The target is 4-hydroxybenzoyl-CoA thioesterase from Planctomycetota.

Target sequence: MAFIARRRVEFAQTDMAGIVHFANFYRWMEEAEHDFFRAHGLKIMERQAHGPYIGWPRVSCSCHYEAPARHEDEIEIRVSVERVGFKSVSFLHEIYCGERRLAHGRMKIACCLCHHDGTLVSIEIPPEYRAAFESVALPKA

Starting minibinder sequence: GRRYTFSEAIERAAEEVRPYLEEGEYRYSFEEVREGDRLLLELELRFEAAGKTYVVDLEILFEGDRPYQRRRLTEVS

Co-folded model of the target and the binder:
Amino acid sequence: MAFIARRRVEFAQTDMAGIVHFANFYRWMEEAEHDFFRAHGLKIMERQAHGPYIGWPRVSCSCHYEAPARHEDEIEIRVSVERVGFKSVSFLHEIYCGERRLAHGRMKIACCLCHHDGTLVSIEIPPEYRAAFESVALPKA
Amino acid sequence: GRRYTFSEAIERAAEEVRPYLEEGEYRYSFEEVREGDRLLLELELRFEAAGKTYVVDLEILFEGDRPYQRRRLTEVS
Repeated sequence: MAFIARRRVEFAQTDMAGIVHFANFYRWMEEAEHDFFRAHGLKIMERQAHGPYIGWPRVSCSCHYEAPARHEDEIEIRVSVERVGFKSVSFLHEIYCGERRLAHGRMKIACCLCHHDGTLVSIEIPPEYRAAFESVALPKA
Repeated sequence: GRRYTFSEAIERAAEEVRPYLEEGEYRYSFEEVREGDRLLLELELRFEAAGKTYVVDLEILFEGDRPYQRRRLTEVS
């Protein structure tokens, strides 16, 4: 079952034709991922004075725009997981207005031990993060 | 060197294709991939003007201080 984030299209997000600029779809997907982590009591990144911390740098993303969003549209960003790997997770985002799909996108993030000097070392996904991702995992094909 | 964020890359791509976004309805797809300190963005934008279909292909490699980019406009109908 997908995680649902909801947004209303604001006037400032639209162009002169009244259509949402495509960069806003990226922002919505990113925000929806953060909402998902927050809903599970998990952090995307936390800076600390000492020692390394777990972070989730983005590895790749893609988006396919299918239909316009317009001022005052109420949209749903449906977040699910296509694959939970050993050290990375691939999200599927489907953006709807009612029953009409406006866009779909994919975002891959990697679990890393982040050092204060900027060094990143990929690590296996900890159990609590894995459990959250699996709760929205799509059925295997 | 400077590490570009995915958000910065998308905003740069949007600016590069801004004139075509004003033609009316458009369709697009993009992909961004990070490889170390490099970020590669590929964008395809389709739009119609004067009864014809056009495709803009944009590729930007974000590495070091300045991005390298290539843009191509093609009439496909």

All structures and outcomes described here are computed predictions, unverified by measurement.

The first mutant combines E32K and L43I. Glu32, on the binder's first strand, touches target Cys61 and shares a backbone hydrogen bond with it, while Leu43, on the second strand, rests against target Phe22. In terms of predicted binding, the pair is a large step backward from the starting design. No reliable bound arrangement emerges, so contacts cannot show whether the reversed charge or the altered branching is responsible.

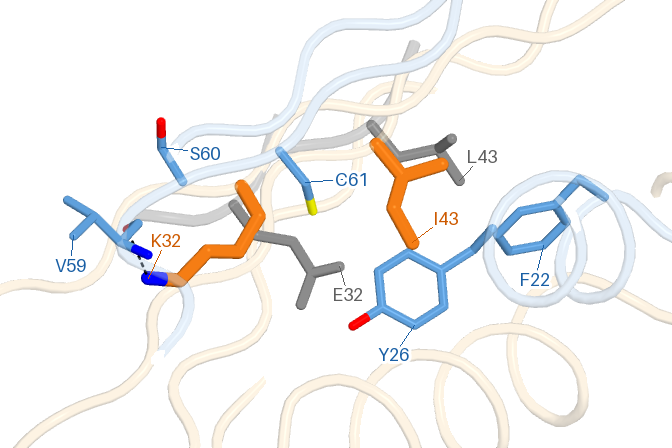
E32K and L43I near target Phe22 and Cys61, with old side chains gray, new ones orange and target residues blue. Dashes in these pictures mark polar contacts in a single prediction; the text counts only contacts that most of the models share.

Next, A14P replaces an alanine in the binder's helix that touches target Phe22. The predicted direction for binding is steeply downward, and the mutant cannot be placed with confidence. Proline lacks the amide hydrogen that helical bonding needs, so it probably distorts the helix.

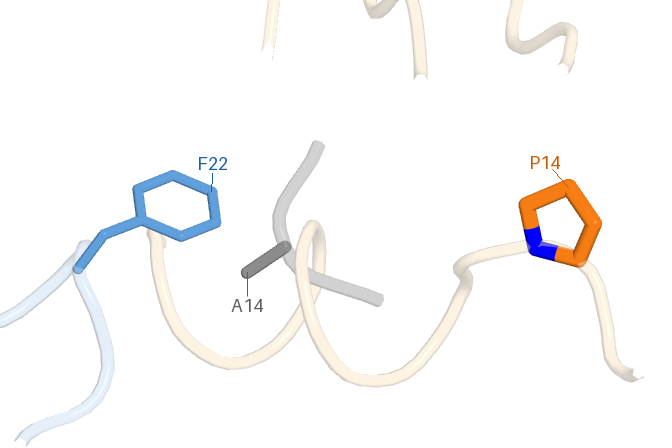
A14P, laid onto the earlier design's pose, beside target Phe22.

F30W enlarges a first-strand ring that contacts target Tyr26, Cys61, Ser62 and Cys63. Computed for F30W: tighter binding, making this mutant the incumbent, or best design so far. Trp30 keeps target Tyr26 and the backbone bond to Cys63, and trades Cys61 and Ser62 for Phe22. In this setting, the broader indole may fit better between the target's aromatic rings.

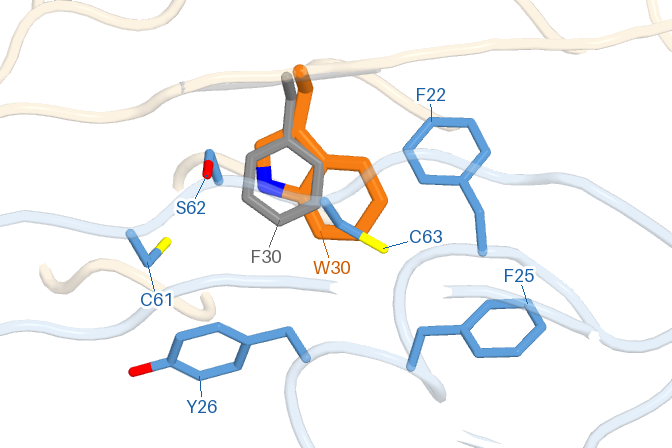
F30W among target Phe22, Tyr26 and Cys63.

I10V, Y28L, W30F and E32A come together. Helix residue Ile10 touches target Phe22, Ala23 and Tyr26. On the first strand, Tyr28 meets target Phe22 and Tyr65, while Trp30 and Glu32 sit as described. Here's what the set does in the model: it raises affinity, and all four substitutions are carried forward. Val10 loses target Phe22, and Leu28 and Ala32 stop packing against target Tyr65 and Cys61, though their backbone bonds persist. Phe30 keeps the tryptophan's partners. These sparser contacts do not explain the gain.

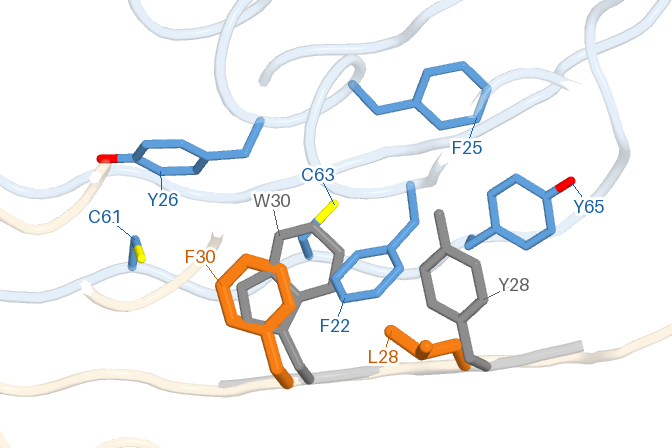
W30F and Y28L with target Phe22, Tyr26, Cys63 and Tyr65.

A14Y and A32E replace two binder alanines, one against target Phe22 and the other backbone-bonded to target Cys61. This mutant is expected to lose affinity. Tyr14 reaches target His21 as well as Phe22, and Glu32 again leans on target Cys61. Added contact need not help: the tyrosine may crowd the helix, or the glutamate may be costly to shield from water.

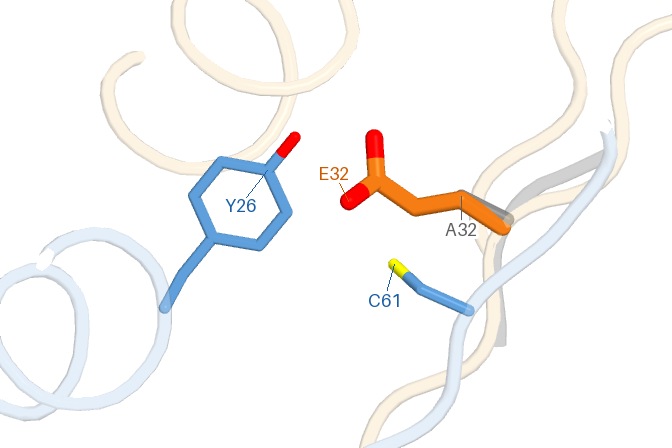
A32E near target Tyr26 and Cys61.

The next mutant carries A14M, V17S, R27D and L43G. Binder Ala14 and Leu43 contact target Phe22, helix residue Val17 grazes it, and first-strand Arg27 brushes target Tyr65 and Glu66. For modelled binding, this is a long step back from the incumbent. Met14 spreads over target His21, Phe22 and Ala23, and Ser17 meets Phe22, but Gly43 makes no lasting contact and Phe30 loses target Tyr26. Glycine may leave a cavity and loosen its strand, though its effect is not isolated.

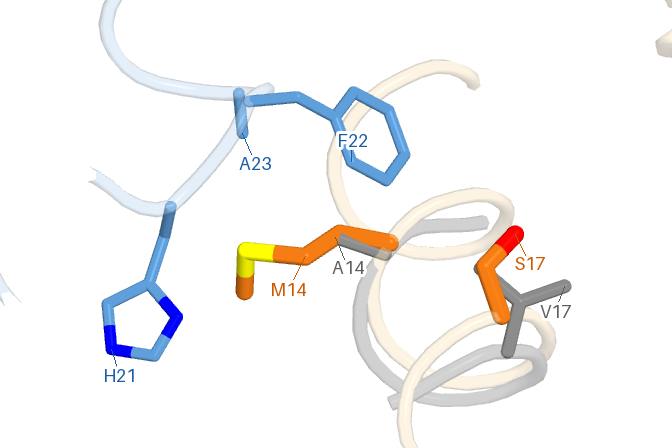
A14M and V17S beside target His21, Phe22 and Ala23.

L21M, F30W, I60V and Y68F follow. Helix residue Leu21 touches target Phe22, and Phe30 touches target Phe22, Tyr26 and Cys63. Binder Ile60 and Tyr68, on the third and fourth strands, have no steady target partner. In summary, predicted binding stays about level. Met21 keeps the leucine's contact, while Trp30 adds target Cys61, Ser62 and a hydrogen bond to Tyr65, with no evident net benefit.

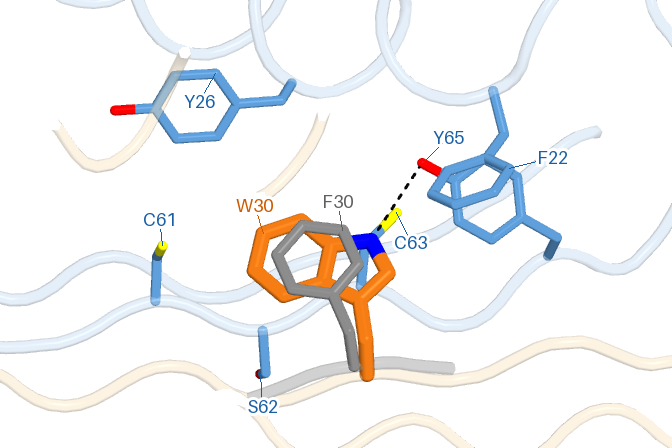
F30W with target Phe22, Tyr26, Cys63 and Tyr65.

F6W, S7E and L21F alter the helix, and L28V the first strand. Phe6 lies along target Arg58 through Cys61, Ser7 skims target Tyr26 and Glu30, and both leucines touch target Phe22. The computed result is weaker binding. Trp6 hydrogen-bonds to the backbone of target Arg58, and Phe21 and Val28 retain target Phe22. Glu7 forms a salt bridge with target Arg27 but sits near target Glu30. That repulsion may contribute, as may binder Phe30 losing target Tyr26.

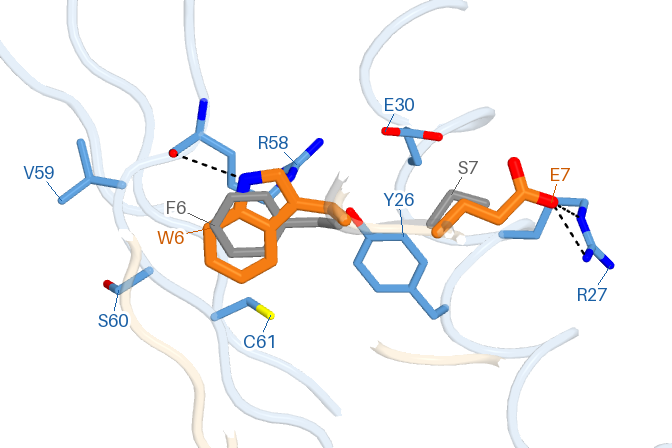
F6W and S7E near target Arg27, Glu30 and Arg58.

Another mutant joins E11D, V33S, L43Q and A50D. Helix residue Glu11 forms a salt bridge with target Arg27, first-strand Val33 grazes target Val59 and Ser60, Leu43 meets target Phe22, and loop residue Ala50 has no regular target contact. The combination leaves predicted affinity essentially unchanged. Asp11 preserves the bridge, Ser33 settles against target Ser60, and Gln43 only skims target Phe22, so small effects may cancel.

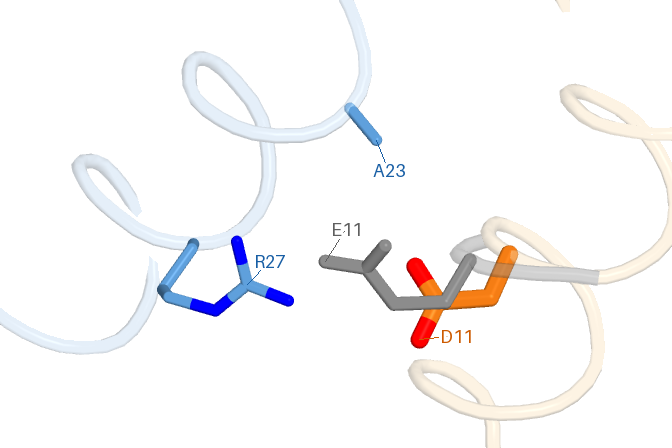
E11D beside target Ala23 and Arg27.

F30W is now paired with R66K, changing the ring against target Phe22, Tyr26 and Cys63 and a binder loop arginine outside the interface. The mutant is expected to roughly keep the incumbent's affinity. Lys66 stays clear of the target, and Trp30 again adds target Cys61 and Ser62, contacts that seem to be worth little here.

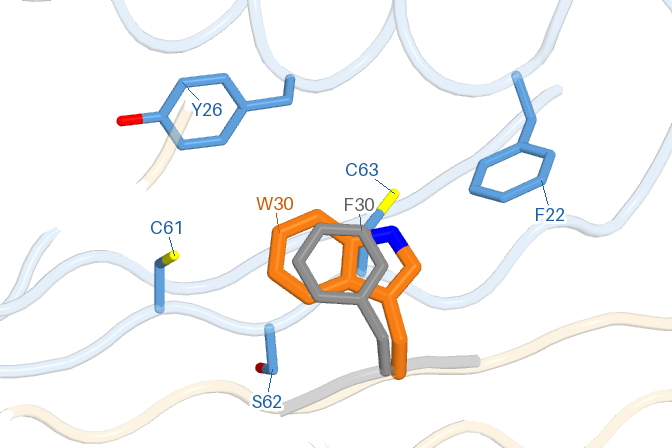
F30W with target Tyr26, Cys61 and Ser62.

R18Y and F30I replace a helix arginine that brushes target His21 and that same binder phenylalanine. In terms of predicted binding, they are a step backward. Tyr18 merely grazes target Asp15, while Ile30 keeps the backbone bond to target Cys63 but loses all the ring's packing. Isoleucine probably lacks the reach and flat face this site needs.

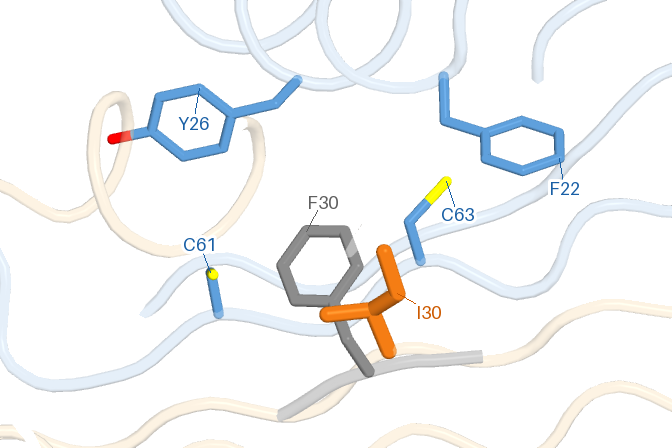
F30I near target Phe22, Tyr26 and Cys63.

F30W alone now tests the ring that meets target Phe22, Tyr26 and Cys63. Modelled binding moves in no clear direction. Trp30 extends to target Cys61, Ser62 and Tyr65, hydrogen-bonding to the last. Since this substitution helped earlier, its value apparently depends on the surrounding binder residues.

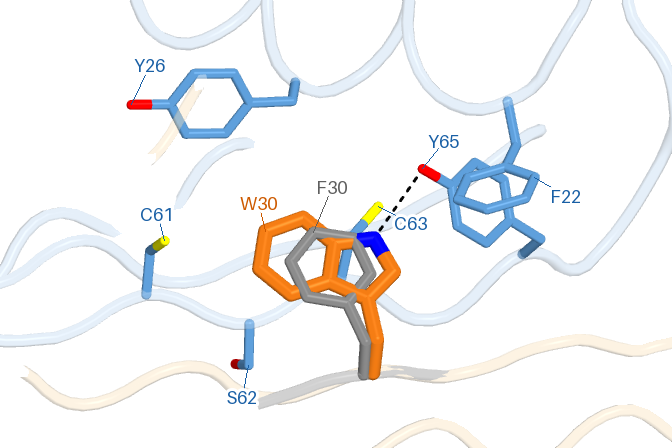
F30W among target Phe22, Tyr26, Ser62 and Tyr65.

V33F enlarges the strand valine that skims target Val59 and Ser60. Computed for V33F: much the same binding. Phe33 touches those residues just as lightly, suggesting that its extra bulk points away from the target.

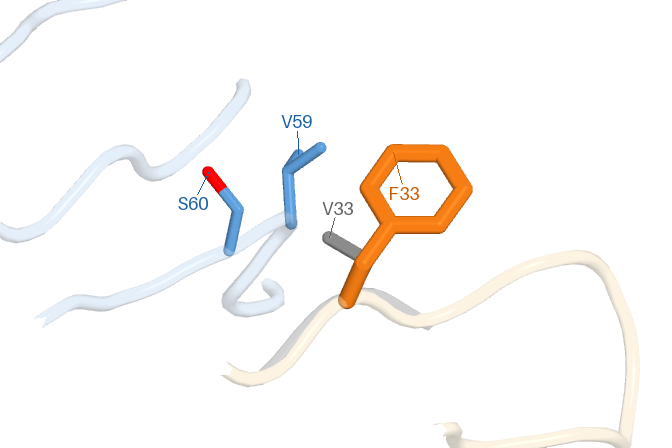
V33F beside target Val59 and Ser60.

L28A trims the strand leucine that contacts target Phe22 and is backbone-bonded to target Tyr65. Here's what it is predicted to do: leave affinity about where it was. Ala28 keeps both interactions, and binder Val17, Leu21 and Tyr26 gain contacts with target His21 or Phe22, perhaps compensating for the lost bulk.

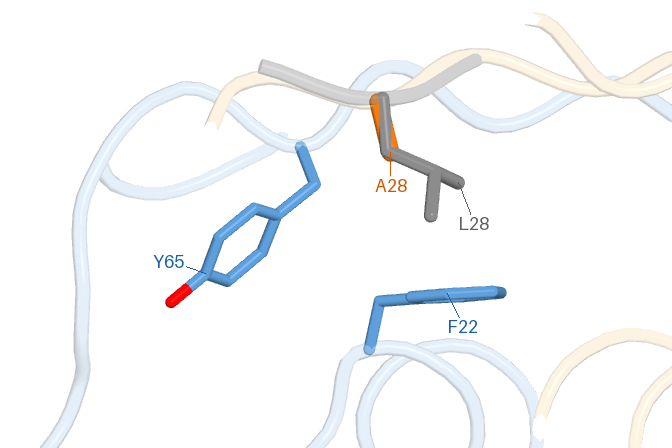
L28A with target Phe22 and Tyr65.

L28Y and F30W together enlarge two strand neighbors that both touch target Phe22. This mutant is predicted to gain affinity and becomes the incumbent. Tyr28 adds packing against target Tyr65, Trp30 adds target Cys61 and Ser62, and binder Val10 and Glu11 reach target Phe22 and Ala23, respectively. Both gains involving F30W occur with Tyr28 present, so the rings may cooperate, although L28Y is not tested alone.

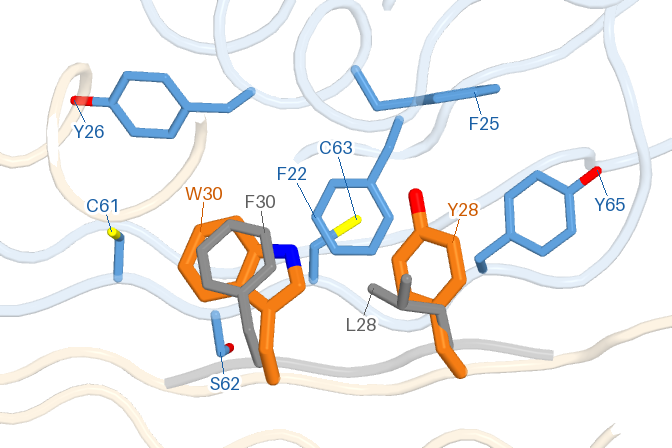
F30W and L28Y among target Phe22, Tyr26, Cys63 and Tyr65.

V17I lengthens a helix valine that now rests on target Phe22. For predicted binding, it is neither a clear gain nor a loss, and the incumbent stays. Ile17 has the same partner, so the extra carbon seems simply to be tolerated.

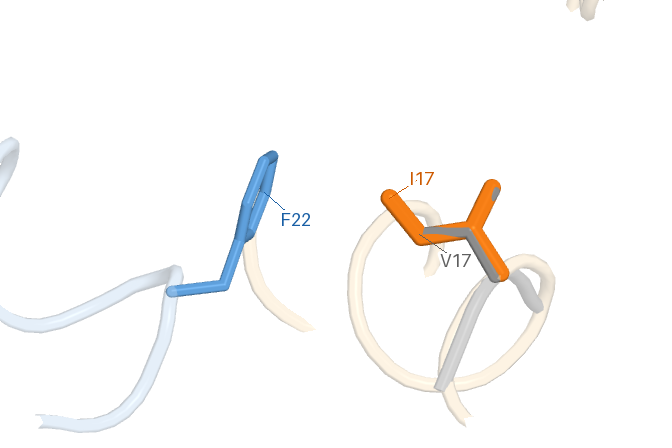
V17I beside target Phe22.

The best design overall is the mutant made with L28Y and F30W. It differs from the start by I10V, F30W and E32A, and is predicted to bind far better.

Final sequence: GRRYTFSEAVERAAEEVRPYLEEGEYRYSWEAVREGDRLLLELELRFEAAGKTYVVDLEILFEGDRPYQRRRLTEVS

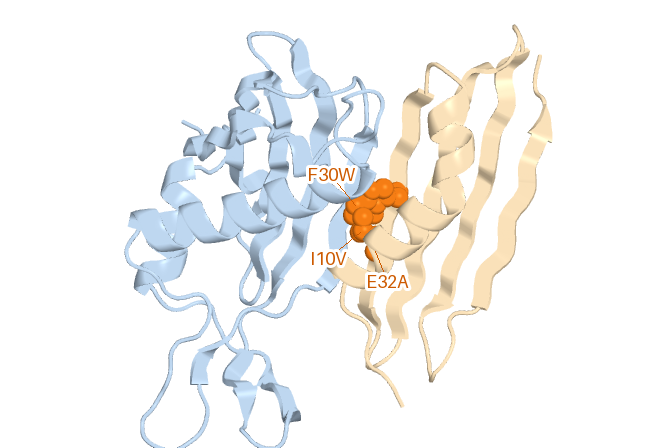
The final complex, with the target pale blue, the binder pale orange and side chains that differ from the start as orange spheres.

The predictions favor a binder strand whose positions 28, 30, 32 and 34 make backbone hydrogen bonds with target Tyr65, Cys63, Cys61 and Val59. Position 30 does best with an aromatic ring, preferably tryptophan alongside Tyr28, while alanine suffices at 32. Around target Phe22, they favor a nonpolar cradle of binder Val10, Ala14, Val17, Leu21 and Leu43. Binder Phe6 covers the target strand, and an acidic residue at 11 pairs with target Arg27. Position 33 is permissive.

The predictions argue against proline at binder position 14. Less certainly, because these substitutions come with others, they also disfavor bulky residues at 14, isoleucine at 30, lysine at 32, glycine or isoleucine at 43, and glutamate at 7, close to target Glu30.